# Designing a minibinder against acylphosphatase

The target was an acylphosphatase from Pseudomonadota.

Target sequence: MADTGRDAETAVRIIVRGRVQGVGYRAFVLSQAQARGIAGWVRNRRNGDVEAVFAGPGGAVKALCEICREGPPYAAVEALDIIPADRQELSEVDMQDRFVLRPTL

Starting minibinder: SKTAEEIARALAELQDGQQKYRNGDKAEDLLKEAKKRAKSLNELFRKLERQGASDEYIDQLNDIVDGNQLLKVALEEQIARQQ

Folding the sequences together gives this model.
Amino acid sequence: MADTGRDAETAVRIIVRGRVQGVGYRAFVLSQAQARGIAGWVRNRRNGDVEAVFAGPGGAVKALCEICREGPPYAAVEALDIIPADRQELSEVDMQDRFVLRPTL
Amino acid sequence: SKTAEEIARALAELQDGQQKYRNGDKAEDLLKEAKKRAKSLNELFRKLERQGASDEYIDQLNDIVDGNQLLKVALEEQIARQQ
């Protein structure tokens, strides 16, 4: 499993603040995660934030986070916080083994 | 209501673009349409925010915005492959 020569697997939760809803941010993240083979999910929060969990090779996860700082056209990202994902989130992502959109919370 | 009608129109326009994509219409024309639609959707979203629209309406519109973004990305990738 870890014998593929890839970067060490990592998982993070991100919180994105700013004008990040109504601009196609979730679809942007989905497309970028799929292009990088990253598993996880993204969703809107009722407070206007976007929340995501990324799981995959550490270099790919890092690159995805950097791309998320720009976002799609019309997005204005004011902050992107990266925190470790918890065990329950990691278990759910491992079961999916793909990147999905989730309902707003 | 007026908000529900605006959202229904936005959805119908997206669905029309998606159907044209499935029909194999010219990707450059569809991308131009998708970019114009993205602008209109953003304007509608800001309007609904100002009006305090319900969570249900906001969720529906956000889904339409995401659908349009996915279509836009698909068209950009198709055009890039045709290079």

All structures and binding effects described here were predicted by computation, and none was measured.

## Helices 2 and 3 along the target's Q21–S31 stretch

The first variant, S40E+F45K+V65I, gave a large predicted loss against the starting design. Binder F45 on helix 2 had rested on target Q21 and G22, and V65 on helix 3 on G22 and V23, while S40 had no steady partner. The variant could not be placed reliably. A lysine replacing a flat ring, or extra bulk at 65, may have suited this target loop poorly.

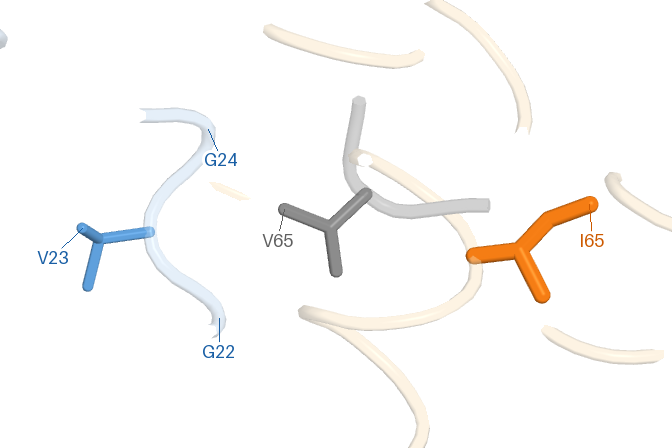
V65I beside target G22, V23 and G24, with the old side chain gray, the new one orange and target residues blue. Only one of the repeated predictions is pictured each time, with dashes for its possible hydrogen bonds; some don't hold up in repeat predictions, and the text doesn't count them.

A38L+D55E+L70E also came out far behind in the prediction. Binder A38 had grazed target Y74, D55 had formed a salt bridge with target R46, and L70 had lain against target A27 and L30. No dependable binding mode emerged, perhaps partly because glutamate brought a charge to that nonpolar patch.

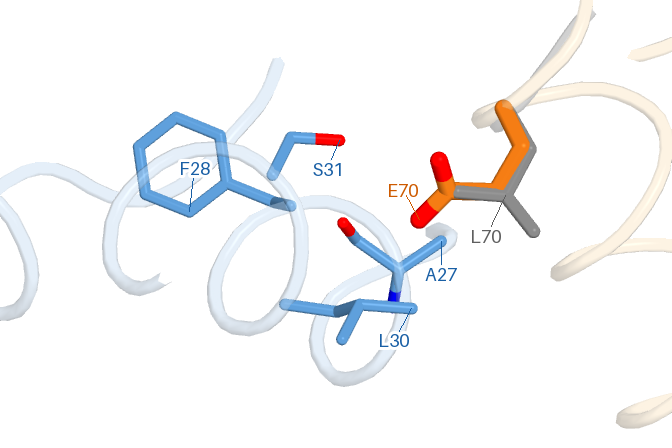
L70E overlaid on the earlier design's pose, near target A27, F28, L30 and S31.

A38F+D59A+Q69L was expected to reduce affinity sharply. It enlarged the residue near target Y74, removed an acid that had paired with target R46, and replaced a glutamine lying on target G24 and A27. The resulting complex was too uncertain to show which change mattered.

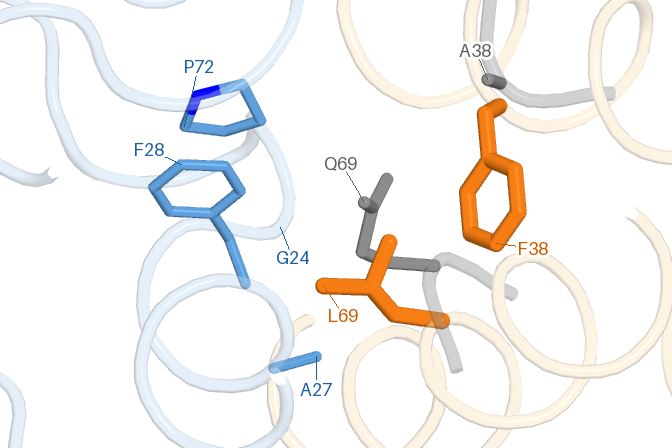
Q69L and A38F on the earlier design's pose, with target G24, A27, F28 and P72.

N42S+F45Y+Q69F produced a large predicted gain and became the current lead. Binder Y45 kept the packing on target Q21 and G22 and added a hydrogen bond to Q21. F69 reached beyond target A27 to F28 and P72, whose rings are natural partners for an aromatic side chain.

These additions plausibly outweighed what was given up. S42 lacked the asparagine's hydrogen bond to the target G22 backbone and only brushed Y74, and binder D66 lost its bond to the target A27 backbone. All three substitutions were carried forward, their separate shares unknown.

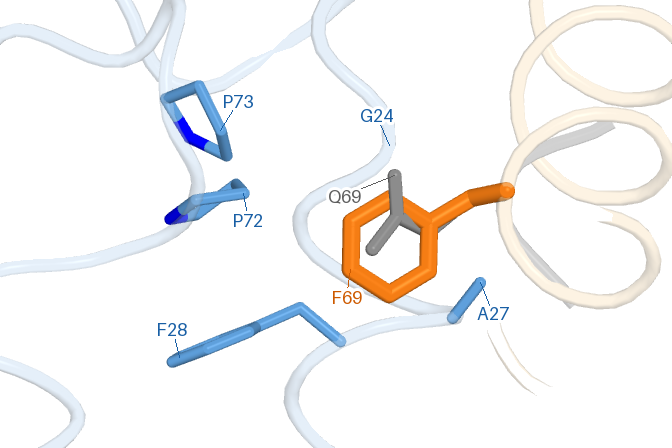
Q69F among target G24, A27, F28, P72 and P73.

## The acidic face of helix 3 and the aromatic contacts

Against the new lead, D55T+D66H+L70Y was a large predicted loss. Binder D55 and D66 had formed salt bridges with target R46 and R26, respectively, and L70 had touched target A27. Removing both acids from opposite these arginines could explain why no convincing complex formed, though the bulky tyrosine may have contributed.

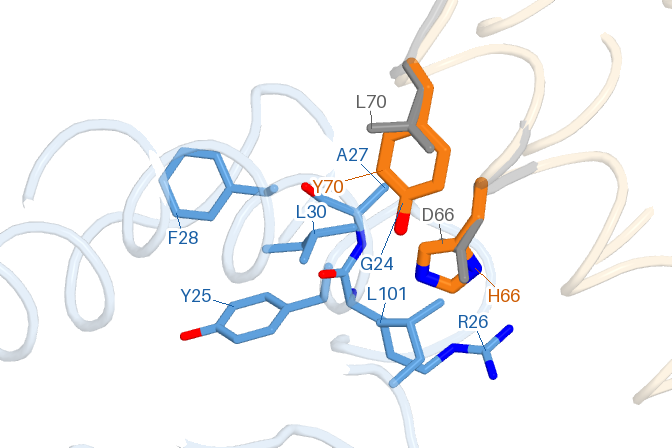
D66H and L70Y superimposed on the earlier design's pose, near target R26, A27, F28 and L30.

The prediction put K39Q+S42D+F69W far behind. Binder W69 retained target A27, F28 and P72 and added G24. Position 39 stayed at the fringe of target Y74, while D42 lost the serine's faint contact with that ring. These small differences do not explain so large a drop.

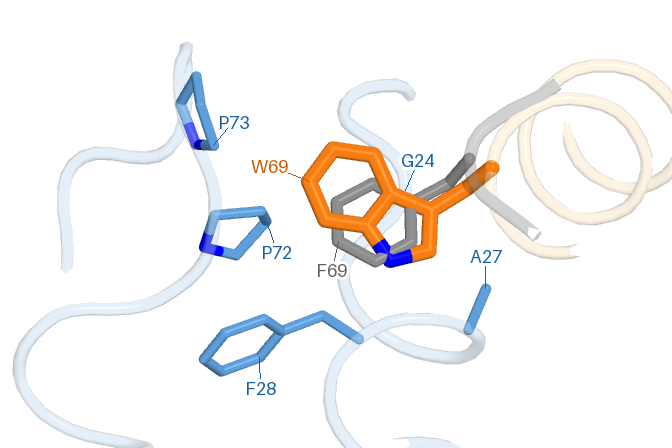
F69W against target G24, A27, F28, P72 and P73.

Y45H+L70I was expected to reduce affinity greatly. Binder I70 still met target A27, but H45 kept only G22, losing both the packing and the hydrogen bond with Q21. Binder N62 also lost its bond to the target G22 backbone. New contacts from D59 to target T104 and from F69 to target G24 apparently could not offset the looser fit around the loop.

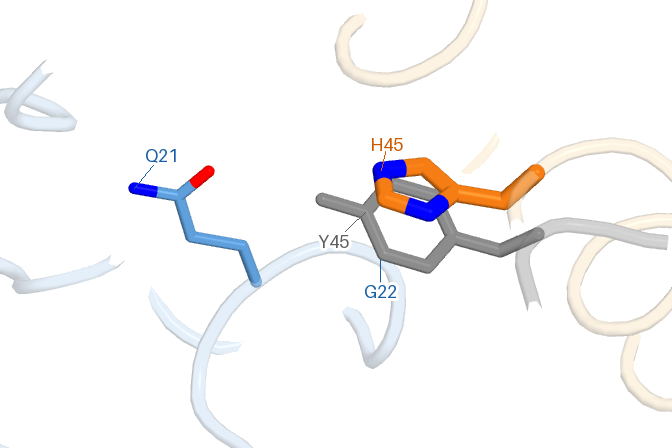
Y45H next to target Q21 and G22.

## The target's Q21–V23 loop and F28/P72 patch

N62Q+D63Y came out behind in the prediction. Binder Q62 preserved the hydrogen bond to the target G22 backbone and added one to Q21, while F69 picked up target G24. Y63, however, found no steady partner where D63 had paired with target R26, which makes the missing salt bridge the likelier cause.

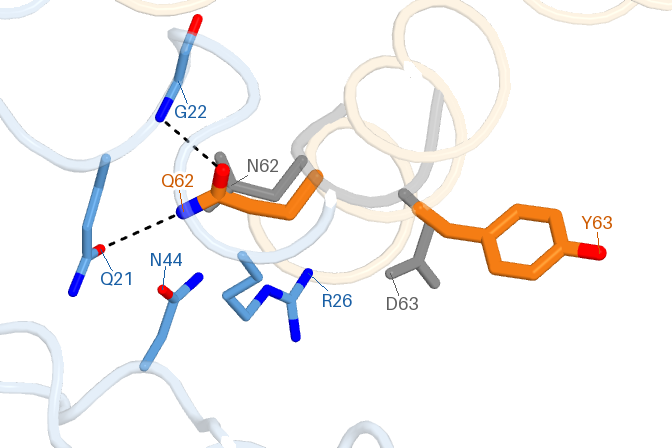
N62Q and D63Y with target Q21, G22, R26 and N44.

A large predicted loss followed from Y45R+D55E+F69L. The binder gave up the ring on target Q21 and G22 and the ring on A27, F28 and P72, and the acid facing target R46 grew longer. With no trustworthy placement, the cost of losing both rings remains an inference.

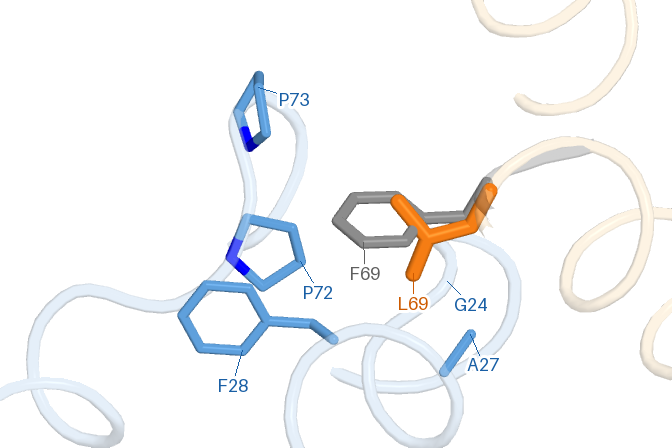
F69L laid onto the earlier design's pose, beside target A27, F28 and P72.

N62L+F69Y fell far behind the current lead in the prediction. Binder Y69 kept the phenylalanine's partners and added target G24. L62 made a backbone hydrogen bond to target R26 but lost the bond to the G22 backbone. Leucine has no side-chain amide to offer that loop, so position 62 looked the more probable source of the loss.

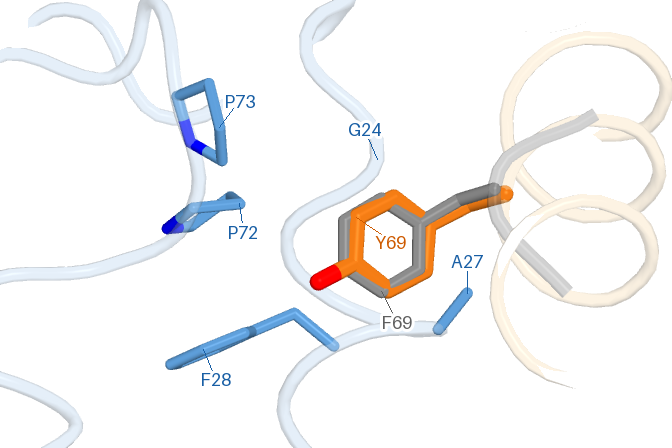
F69Y near target G24, A27, F28, P72 and P73.

V65A+F69Y came out ahead in the prediction, and both substitutions entered the current lead. Binder A65 still sat on target G22 and V23, and Y69 on A27, F28 and P72. The differences appeared elsewhere: binder A38 settled against target Y74, N62 gained a hydrogen bond to target Q21, and D66 recovered its bond to the target A27 backbone. A smaller residue at 65 may have let the helices seat closer, although it was not tested alone.

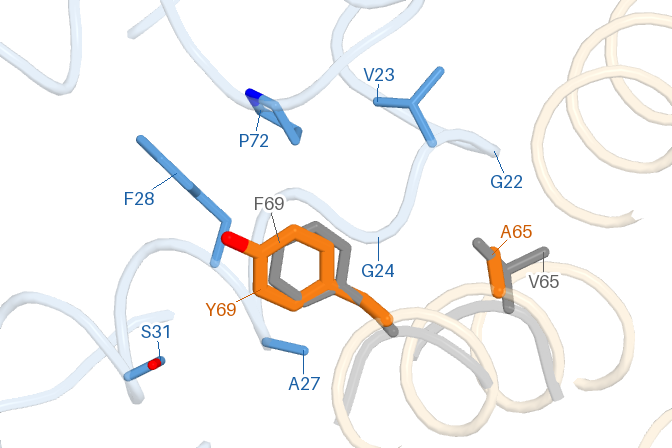
F69Y and V65A with target G22, V23, A27, F28 and P72.

L41A+Y69N was expected to reduce affinity substantially relative to that lead. Binder L41 had only skimmed target G22, whereas Y69 had spanned A27, F28 and P72. The variant had no well-defined position on the target. Asparagine was probably too short and polar to cover the patch, and trimming L41 might also have disturbed the binder's own packing.

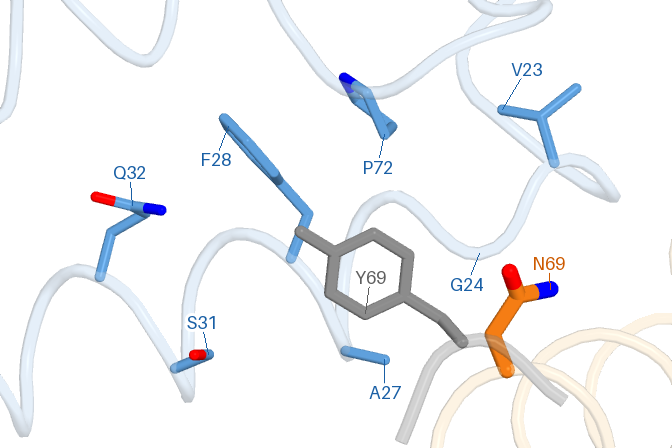
Y69N facing target A27, F28, S31 and P72.

For N62H+Y69F, the predicted loss was large. Binder N62 had hydrogen-bonded to target Q21 and the G22 backbone, a geometry that a histidine ring might not reproduce. No reliable complex was available to check this, but phenylalanine at 69 had served in an earlier lead, pointing suspicion toward position 62.

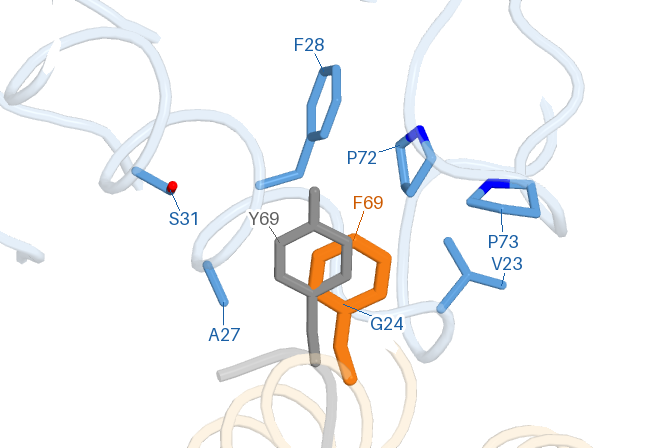
Y69F alongside target G24, A27, F28 and P72.

## The rim of the interface and binder positions 45 and 69

L41F+D59E+Y69E gave a predicted loss. Binder F41 remained marginal to target G22, and E69 held on to A27 and F28 but not P72. E59 exchanged the salt bridge with target R46 for a hydrogen bond to T104. Binder D55 also stopped packing against that arginine and N62 lost its bond to target Q21, although V73 gained contact with target S31. The cost may have been spread over several sites.

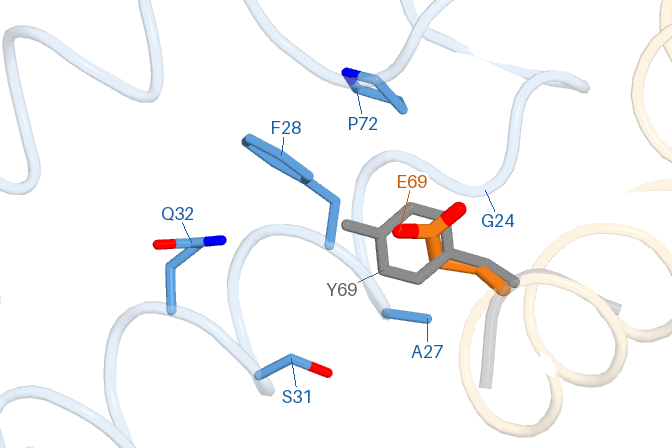
Y69E near target A27, F28, S31 and P72.

K35I+Y45K landed far behind in the prediction. Binder K35 had hardly reached target Y74, while Y45 had supplied both packing and a hydrogen bond at target Q21. As with the earlier lysine at 45, no credible binding mode was found, suggesting that a flexible, charged chain was a poor stand-in for the ring.

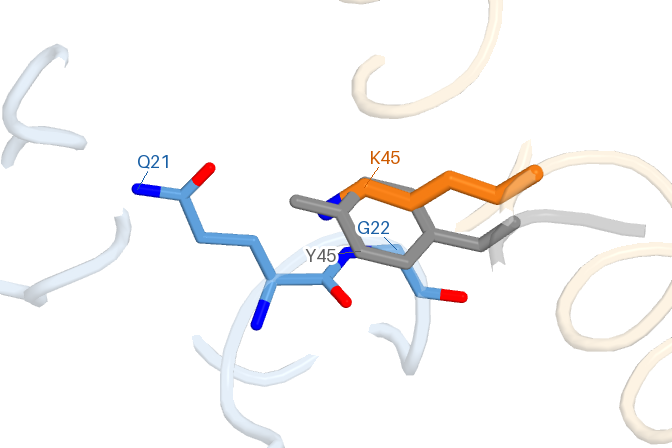
Y45K beside target Q21 and G22.

Y69F+V73T left predicted affinity essentially unchanged, and the current lead was kept. Binder F69 covered target A27, F28 and P72 as tyrosine had, and T73, like valine, just grazed target S31. The hydroxyl at 69 therefore seemed dispensable. That lends indirect support to V65A as the source of the earlier gain, and to N62H as the problem when it accompanied Y69F.

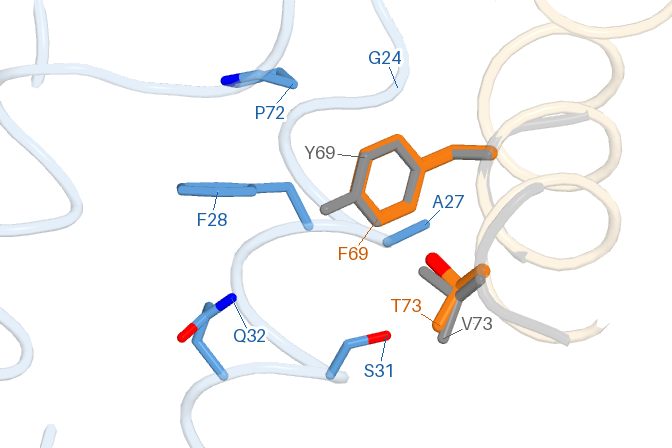
Y69F and V73T with target A27, F28, S31 and P72.

Y45Q+D55L+Y69H brought a large predicted loss. It replaced the tyrosines lying on the target's Q21 loop and F28/P72 patch with smaller polar residues, and put leucine where an acid had paired with target R46. The binder's placement became uncertain, and any of the three could have contributed.

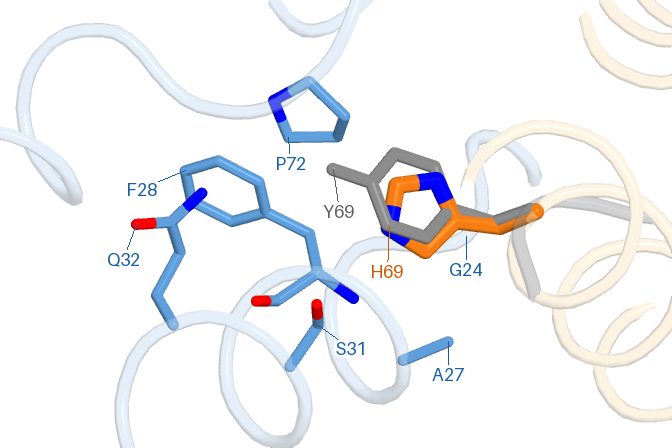
Y69H mapped onto the earlier design's pose, near target A27, F28, S31 and P72.

## The acids facing target R26

Y45D+D63K+D66N was expected to reduce affinity severely. Binder D63 and D66 had both formed salt bridges with target R26, and the variant reversed one charge and neutralized the other. It also removed the ring from target Q21 and G22. No clear complex emerged, plausibly because lost packing was compounded by repulsion between K63 and the target arginine.

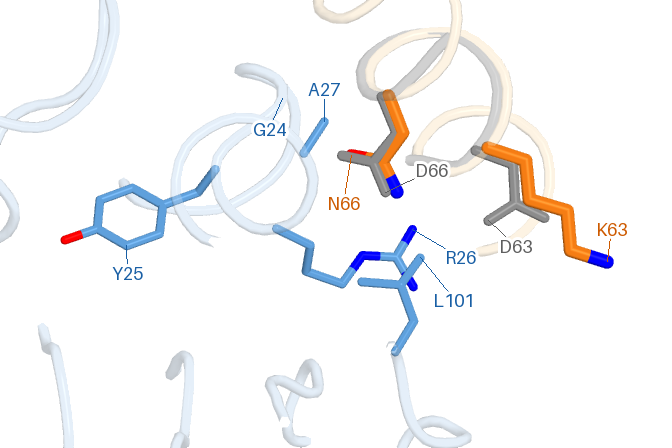
D66N and D63K placed on the earlier design's pose, with target Y25, R26, A27 and L101.

## What this target wants from a binder

The best design overall came from the V65A+F69Y variant. It carried N42S+F45Y+V65A+Q69Y relative to the start and came out far ahead of it in the prediction, with a confidently modelled interface.

Final sequence: SKTAEEIARALAELQDGQQKYRNGDKAEDLLKEAKKRAKSLSELYRKLERQGASDEYIDQLNDIADGNYLLKVALEEQIARQQ

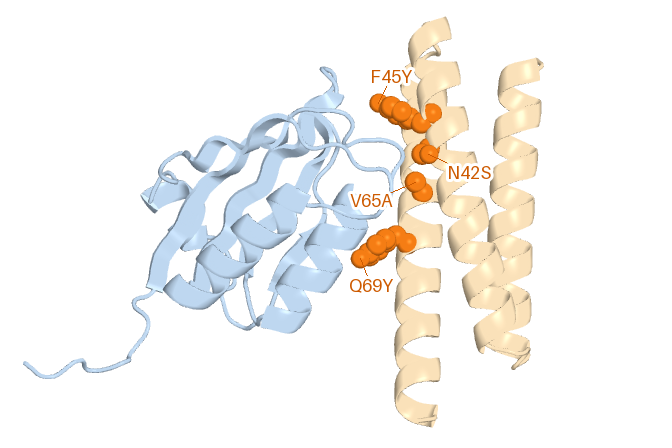
The whole final complex, with the target pale blue, the binder pale orange and side chains that differ from the start as orange spheres.

The predictions favored two aromatic contacts. Tyrosine at binder position 45 covered target Q21 and G22 while hydrogen-bonding to Q21, and tyrosine or phenylalanine at 69 covered target A27, F28 and P72. Between them, the favored arrangement was an asparagine at 62, bonding to target Q21 and the G22 backbone, and a small alanine at 65 against target G22 and V23.

They also favored aspartates along helix 3, with binder D55 and D59 facing target R46, and D63 and D66 facing target R26. At the edges of the final model, binder L70 gave target A27 a nonpolar partner, and A38, K39 and S42 rested against target Y74.

Every variant combined substitutions, so the things to avoid are inferred from patterns. The predictions disfavored variants that removed or lengthened those acids, replaced the asparagine at 62, or put a charged or smaller polar residue at 45. Once position 69 held phenylalanine or tyrosine, every variant with another residue there fell behind, including the one with tryptophan, which touched more of the target.